Client: What is the target, and where does the antibody sit on it?

Consultant: It is a cold shock domain-containing protein from Bacteroidota. The site spans strands with exposed aromatic side chains and neighboring loops rich in charged residues.

Client: The target sequence is: MFGGSSKASAKHTPTSSGGKKTGTIRYFNYKKGYGFIESKQMETDVFVHVKDLESRVRKGDTVRFSIVEEPKGPRATQVEVV

The starting antibody Fv is: VH: EVQLVESGGGLVQPGGSLRLSCAASGFSLSYSDMHWVRQAPGKGLEWVAYIYVKSGTTSYADSVKGRFTISADTSKNTAYLQMNSLRAEDTAVYYCARPARGAGQAFAYWGQGTLVTVSS VL: DIQMTQSPSSLSASVGDRVTITCRASQSDDYLFAWYQQKPGKAPKLLIYSADDLLSGVPSRFSGSRSGTDFTLTISSLQPEDFATYYCQQPGPYPVIATFGQGTKVEIK

Computed backbone of the complex, before any changes:
Amino acid sequence: MFGGSSKASAKHTPTSSGGKKTGTIRYFNYKKGYGFIESKQMETDVFVHVKDLESRVRKGDTVRFSIVEEPKGPRATQVEVV
Amino acid sequence: EVQLVESGGGLVQPGGSLRLSCAASGFSLSYSDMHWVRQAPGKGLEWVAYIYVKSGTTSYADSVKGRFTISADTSKNTAYLQMNSLRAEDTAVYYCARPARGAGQAFAYWGQGTLVTVSS
Amino acid sequence: DIQMTQSPSSLSASVGDRVTITCRASQSDDYLFAWYQQKPGKAPKLLIYSADDLLSGVPSRFSGSRSGTDFTLTISSLQPEDFATYYCQQPGPYPVIATFGQGTKVEIK
């Protein structure tokens, strides 16, 4: 007694949003490909590479982002304007 | 209030060793970077060493590479500079310094400095 | 190979004077540029970061600006407590060796 099988599924990558931080773009240079975020949730400004931007940013934009701990320091990822 | 206090300076002969300490308070060293900057008498500021404490990643000026070692003890909230094979040109006031949130990677916090004199 | 050329190496001025100090940096990056004040026997103090942002508590007579790779510190009306040595710095972005200018000593005329 086996019912029919169900194969339809939308692929949905789980979004890790519970640990996201908020900050302000202090600086971004597209020519050099990097910038920095000031966040009250961090002890120092946070490096962000252009490859980790989800949207274009400008100085003063409020962003939401995640942290990856690199050997050289914290790096922002999944950076999006809110 | 963030404070940095250096200690361990003194008179030492060429070829000798000395360990400097930078005691930190008002923040946790565990998720911070720390720098040593020195100043020879009557001279300008020279960057010496860097550590990112969480990973233990370090970097050194060419003038001290292979002789100096920066480290940290998070249980004491203290950074160290081990100086070996000291030379007369290492004579300087040694400062510890760190950047702060909203200060653009500039060193917002400095200790008072500790004097190291390398002389026969 | 990062180099900082700070000028002048010294200057004499009177209380009330407008004072200008210039650093030529190897890169024109506002964020990675800072000015420090140092008095004899004391640690440097950060005045300006990101080329033109005053650190909280620094008097408004201090200002910074940039034109190309030339960075300028201006003291609009020199006060007695401003006689000191001033250093520019281009800190590294992640992680890069920080480079300081050679300093400018501001002396009373």
């Amino acid at each position: 007694m086996f019912g029919g099988s169900s194969k339809a599924s939308a692929k949905h990558t789980p979004t890790s949003s519970g640990g996201k931080k908020t900050g302000t773009i202090r600086y971004f240079n597209y020519k050099k490909g990097y910038g920095f975020i000031e966040s009250k949730q961090m002890e120092t400004d946070v490096f962000v590479h252009v490859k980790d931007l989800e949207s274009r940013v400008r100085k003063g934009d409020t962003v939401r982002f995640s942290i990856v701990e690199e050997p050289k320091g914290p790096r922002a990822t999944q950076v999006e304007v809110v | 209030e963030v404070q940095l206090v250096e200690s361990g300076g003194g008179l030492v002969q060429p070829g000798g060793s000395l360990r400097l300490s930078c005691a930190a308070s008002g923040f946790s060293l565990s998720y911070s970077d720390m720098h040593w900057v020195r100043q020879a008498p009557g001279k300008g500021l020279e960057w010496v060493a860097y550590i990112y404490v969480k990973s233990g990643t370090t970097s050194y000026a060419d003038s001290v590479k292979g002789r100096f070692t920066i480290s940290a003890d998070t249980s004491k909230n203290t950074a160290y500079l081990q100086m070996n094979s000291l030379r007369a040109e290492d004579t300087a006031v040694y400062y510890c310094a760190r950047p702060a949130r909203g200060a653009g990677q500039a060193f917002a916090y400095w200790g008072q400095g500790t004097l190291v004199t390398v002389s026969s | 190979d990062i180099q900082m050329t700070q000028s002048p190496s010294s200057l004499s001025a009177s209380v009330g004077d407008r004072v200008t100090i210039t650093c030529r940096a190897s890169q024109s990056d506002d964020y990675l540029f800072a000015w420090y004040q140092q008095k004899p026997g004391k640690a440097p103090k950060l005045l300006i970061y990101s080329a033109d942002d005053l650190l909280s508590g620094v008097p408004s007579r201090f200002s910074g600006s940039r034109s190309g790779t030339d960075f300028t510190l201006t003291i609009s009306s020199l006060q007695p407590e401003d006689f000191a040595t001033y250093y520019c710095q281009q800190p590294g972005p992640y992680p890069v060796i920080a480079t300081f200018g050679q300093g400018t000593k501001v002396e009373i005329k």

Consultant: Numbering runs sequentially along each chain. HC and LC mark the antibody's heavy and light chains, and unprefixed residues are the target's. All structures and binding effects here are computed, not measured. Each variant is compared with the parent, the best design so far.

Client: What does HC A103V + LC D29T do?

Consultant: It is predicted to bind far worse, with no reliable pose. In the parent, HC A103 only grazes D45, while LC D29 hydrogen-bonds to Y27 and Y34 and forms a salt bridge with K32. Threonine lacks that charge, although either replacement could be responsible.

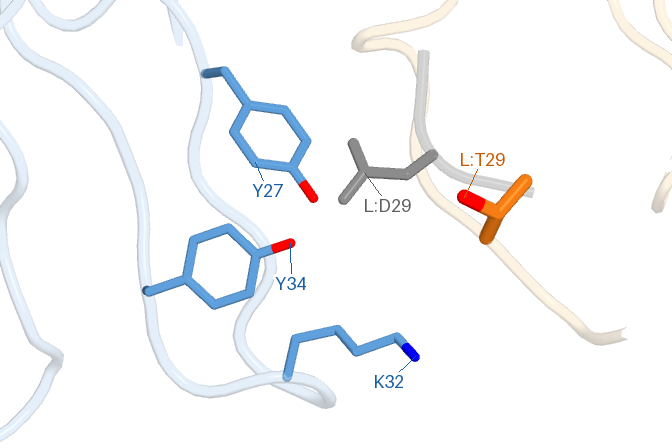
LC D29T near target Y27, K32 and Y34, with the old side chain gray, the new one orange and target residues blue. Dashes in these pictures mark polar contacts in a single prediction; the description keeps to bonds found in a majority of the models.

Client: And HC Y52G + HC A100L + LC Y94F?

Consultant: Predicted affinity decreases, and the pose is uncertain. HC Y52 and LC Y94 both lie against K72 and G73, hydrogen-bonding to E69 and the G73 backbone respectively. Removing one ring and both hydroxyls plausibly loosens this grip. HC A100 has little contact to lose.

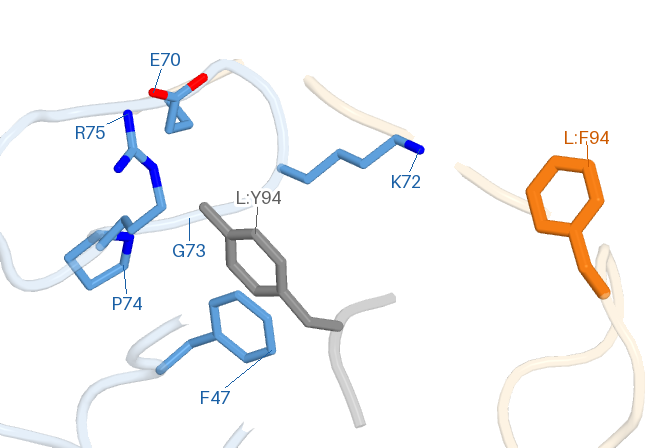
LC Y94F overlaid on the parent's pose, near target F47, K72 and G73.

Client: What about HC F27I + HC R101K + LC L32I?

Consultant: This is expected to reduce affinity and gives no dependable pose. HC R101 hydrogen-bonds to the backbone of S39, M42 and E43, and lysine keeps its charge but offers fewer hydrogen-bond donors. LC L32 rests on F36 and HC F27 skims E43, so those replacements may also matter.

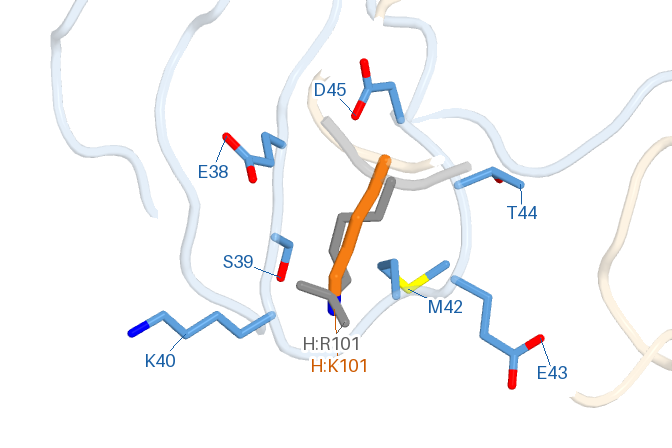
HC R101K beside target E38, S39, M42 and E43.

Client: How does HC S55T + HC Q105G + LC P93G fare?

Consultant: The modelled interface deteriorates sharply, leaving the pose unresolved. In the parent, HC S55 hydrogen-bonds to the P71 backbone, HC Q105 touches F36, and LC P93 touches Y34 and F36. Two glycines together may strip too much cover from these rings.

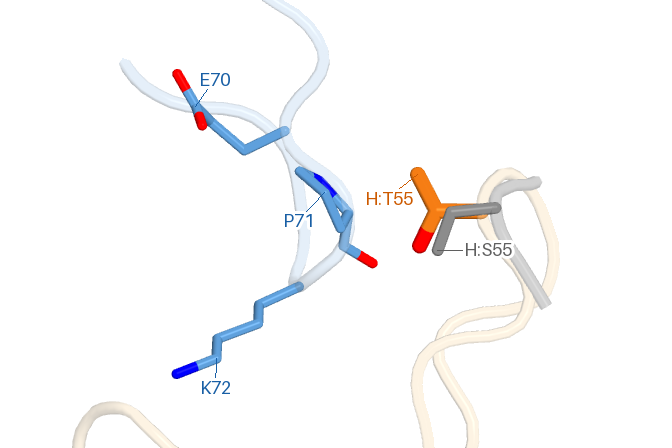
HC S55T overlaid on the parent's pose, near target E70, P71 and K72.

Client: And LC Y49R + LC D53S?

Consultant: The pair is predicted to be neutral. Framework position LC 49 makes no lasting contact either way, and LC D53 gives up only a glancing touch on R26. Elsewhere, a hydrogen bond to K32 appears and one to S39 disappears. The parent stays.

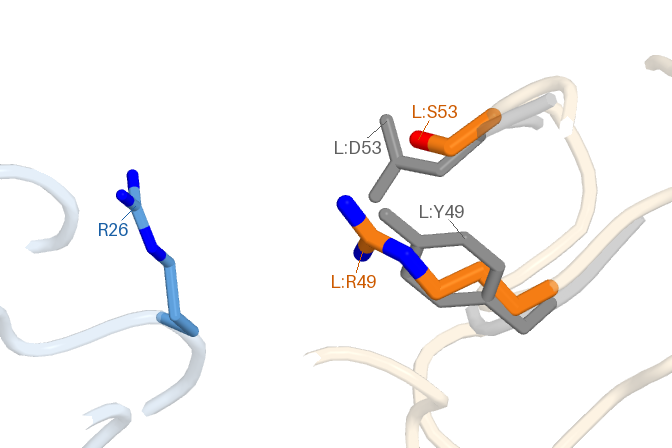
LC D53S and LC Y49R, shown with target R26.

Client: What happens with HC S32T + HC T57G + HC G104S?

Consultant: Predicted affinity increases greatly, and this becomes the parent. HC T32 now brushes T44, HC G57 trades threonine's contacts with P71 for a backbone-to-backbone hydrogen bond, and HC S104 keeps the backbone bond to D45. Elsewhere, HC Y31 meets E43, HC S55 bonds to the E70 backbone, and LC D29 bonds to N29. The loops may settle better, but no replacement can be credited alone.

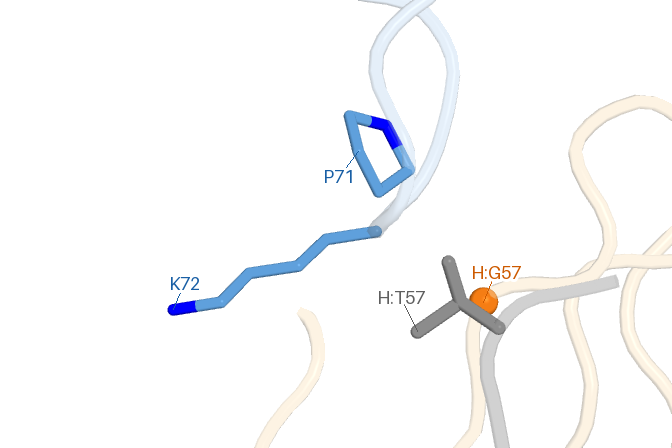
HC T57G beside target P71 and K72.

Client: What about HC R101Y + HC G102N + LC L32W?

Consultant: It is predicted to be strongly deleterious, without a credible pose. Tyrosine cannot reproduce the hydrogen-bond network of HC R101, and the replacement next door alters HC G102, whose backbone binds D45. Tryptophan may also crowd the space LC L32 fills against Y27, Y34 and F36.

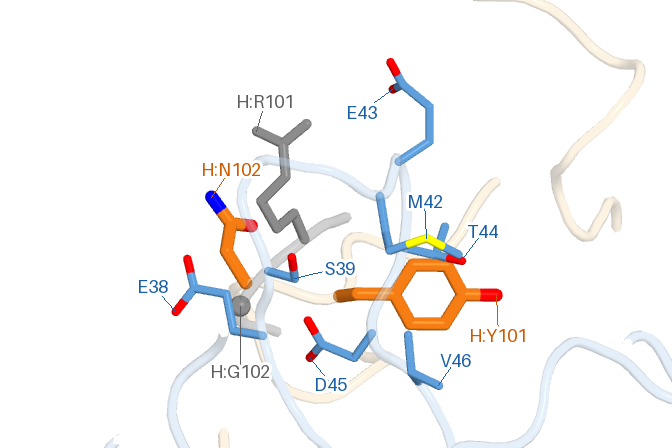
HC R101Y and HC G102N overlaid on the parent's pose, near target E38, M42 and D45.

Client: And HC Y52F + LC Y94N + LC P95Y?

Consultant: This variant is predicted to bind worse. HC F52 still lies along K72, G73 and P74 but lacks the hydroxyl that bound E69. LC N94 loses F47 and G73, hardly reaching K72. LC Y95 adds contact with F36 and F47, apparently too little to compensate.

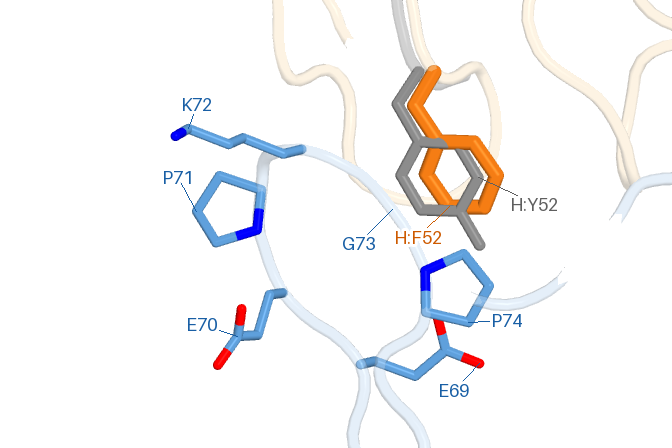
HC Y52F near target E69, K72, G73 and P74.

Client: How about HC G102Q + LC G92S?

Consultant: A large drop in affinity is predicted, with no trustworthy pose. HC G102 binds D45 through its backbone, while LC G92 has no regular target contact. Glycine permits backbone angles that other residues resist, so either loop may change shape.

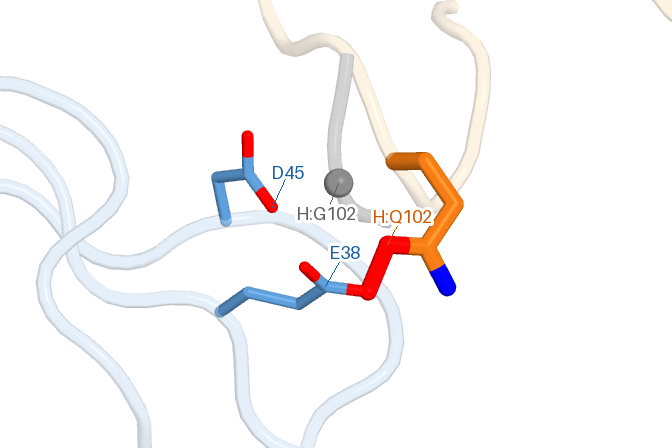
HC G102Q near target E38 and D45.

Client: What does HC D33R + HC Y52K + LC D30N do?

Consultant: The modelled interface deteriorates greatly, and no pose is convincing. Lysine replaces the HC Y52 ring against K72, and arginine reverses the charge of HC D33, which grazes T44. Both might repel K72. Asparagine could also weaken the hydrogen bonds LC D30 makes to Y27 and Y34 in this parent.

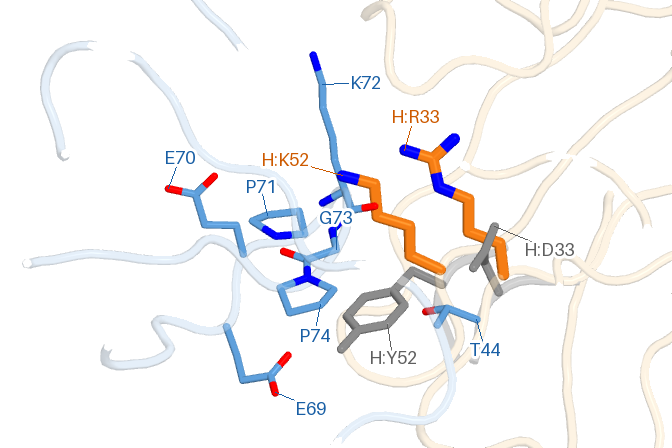
HC Y52K and HC D33R overlaid on the parent's pose, near target T44, E69 and K72.

Client: And HC A100H + HC R101M + HC A103P?

Consultant: These are expected to reduce affinity severely, and the pose is in doubt. HC A100 touches the target only lightly, but methionine removes the polar tip of HC R101. Proline lacks a backbone NH, which may break the bond from HC A103 to D45.

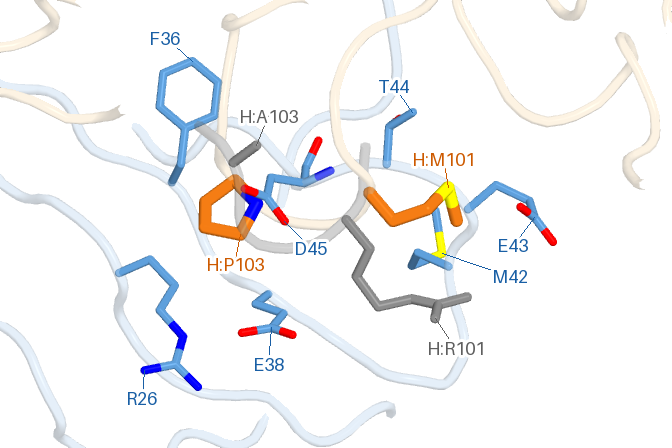
HC R101M and HC A103P overlaid on the parent's pose, near target E38, M42 and D45.

Client: What about HC Y52N + HC G102Y?

Consultant: It is predicted to bind much worse, with no secure pose. Asparagine is probably too short to both cover K72 through P74 and reach E69, while tyrosine adds bulk where HC G102 meets D45.

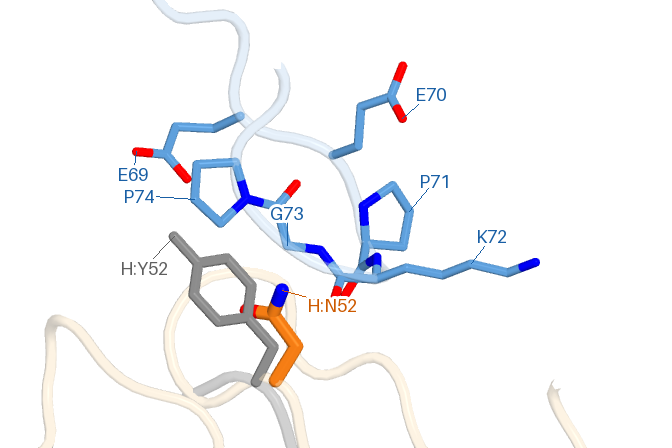
HC Y52N overlaid on the parent's pose, near target E69, K72 and P74.

Client: How does HC Y31F + HC G102R + LC P93I fare?

Consultant: Predicted affinity decreases. HC F31 keeps the E43 contact, and LC I93 adds F36 to Y34, though LC P95 loses K72. HC R102 retains the backbone bond to D45, so a large side chain can fit there. It gains a salt bridge with E38 but approaches the positive R26, which may offset that gain.

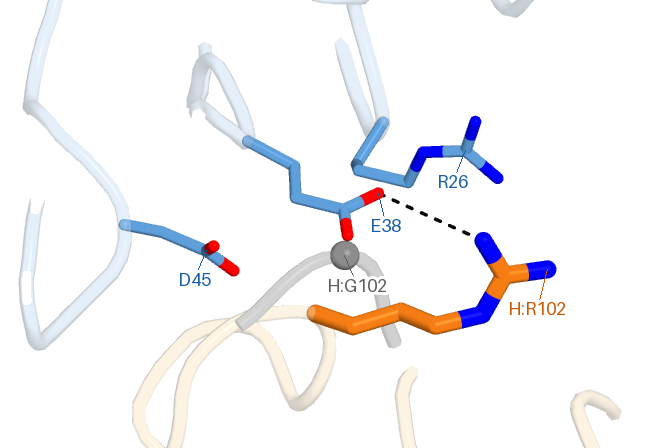
HC G102R near target R26, E38 and D45.

Client: And HC S104F + LC D30S + LC Y94R?

Consultant: Predicted affinity is essentially unchanged, so the parent stays. HC F104 keeps the D45 bond and adds packing against R26, Y27 and F36, but LC S30 loses the bonds to Y27 and Y34. LC R94 holds F47 and K72 and pairs with E70, while nearing the like-charged R75. CDR-H2 also sheds contacts with P71 and K72, so gains and losses seem to cancel.

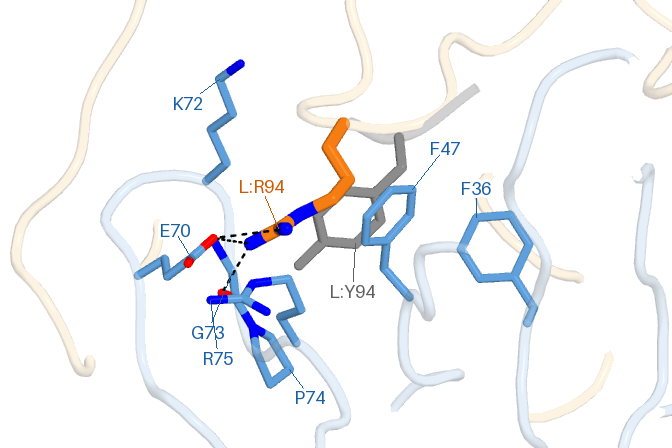
LC Y94R near target F47, E70, K72 and R75.

Client: What happens with HC Y31S + HC D33F?

Consultant: The pair is expected to enhance affinity greatly and becomes the parent. HC S31 still touches E43. Where HC D33 only grazed T44, phenylalanine packs against T44, K72, G73 and P74. That broader nonpolar contact plausibly outweighs lost polar bonds to S39, E43 and K72, although neither replacement is assessed alone.

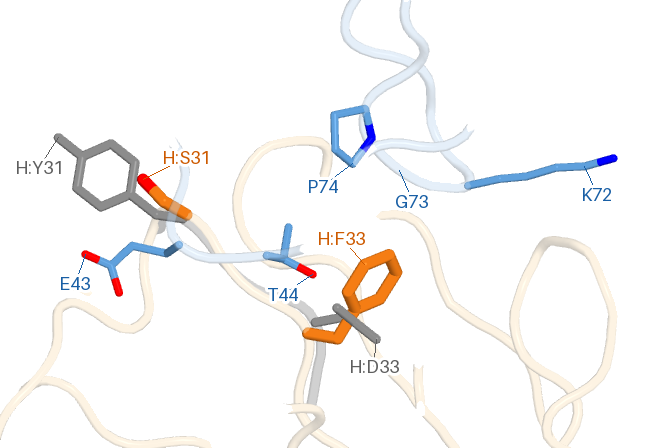
HC D33F and HC Y31S near target E43, T44, K72 and P74.

Client: What about HC A100Y + HC Q105F?

Consultant: This is predicted to be highly deleterious. HC Y100 only skims E38 and D45, and HC F105 touches F36 as glutamine did. HC R101 loses its bond to M42 and LC D29 its packing on K32, but polar bonds to S39, E43 and D45 appear. The contacts do not explain so large a decline.

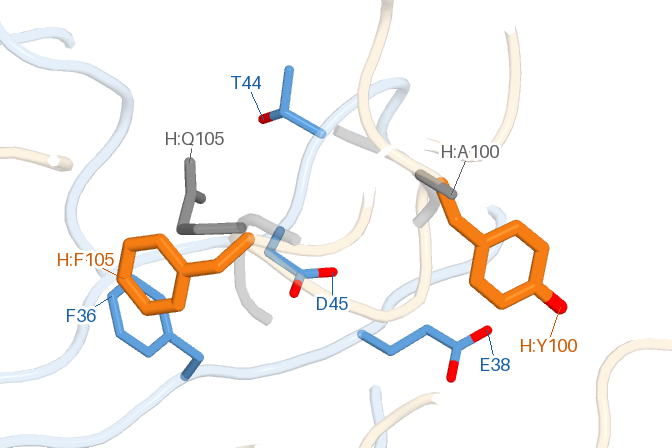
HC Q105F and HC A100Y near target F36, E38 and D45.

Client: And HC F107L + HC A108G + LC P93G?

Consultant: The modelled interface improves, and these replacements are kept. Neither HC position holds the target before or after, and LC G93 brushes F36 as well as Y34. HC R98 regains a salt bridge with E43, suggesting an indirect adjustment of CDR-H3. LC P93G also appears in an earlier unfavorable variant, so its own effect is unclear.

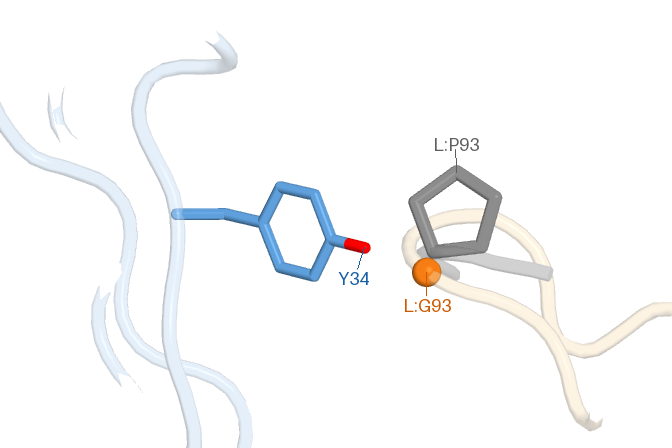
LC P93G beside target Y34.

Client: Which design comes out best overall?

Consultant: That last variant, which has a confident pose and is predicted to bind far better than the start. It carries HC Y31S + HC S32T + HC D33F + HC T57G + HC G104S + HC F107L + HC A108G + LC P93G.

Its sequence is: VH: EVQLVESGGGLVQPGGSLRLSCAASGFSLSSTFMHWVRQAPGKGLEWVAYIYVKSGGTSYADSVKGRFTISADTSKNTAYLQMNSLRAEDTAVYYCARPARGASQALGYWGQGTLVTVSS VL: DIQMTQSPSSLSASVGDRVTITCRASQSDDYLFAWYQQKPGKAPKLLIYSADDLLSGVPSRFSGSRSGTDFTLTISSLQPEDFATYYCQQPGGYPVIATFGQGTKVEIK

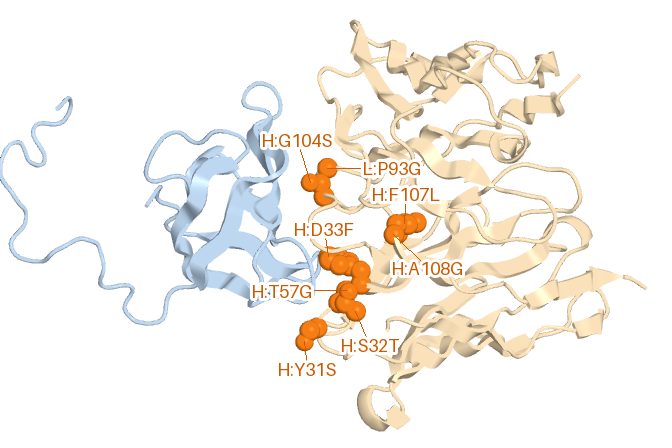
The final complex, with the target pale blue, the antibody pale orange and side chains that differ from the start as orange spheres.

Client: So what does this target want from a binder?

Consultant: The predictions favor aromatic rings against K72, G73 and P74, supplied by HC F33 and HC Y52, whose hydroxyl also reaches E69. Small residues at HC 55 and HC 57 suit the turn at P71. Acidic E38 and E43 pair with HC R101 and HC R98, while D45 takes backbone hydrogen bonds from HC G102, HC A103 and HC S104.

On the aromatic face, they favor LC L32 against Y27, Y34 and F36, HC Q105 on F36, and a long or aromatic side chain at LC 94 against F47. Aspartates at LC 29 and LC 30 complement the loop lysines and tyrosine hydroxyls.

They disfavor replacing HC Y52, HC R101 or HC G102, enlarging HC A100, or putting proline or valine at HC 103. New positive charges near R26 or R75 also warrant caution. Because every variant combines replacements, these preferences remain inferences.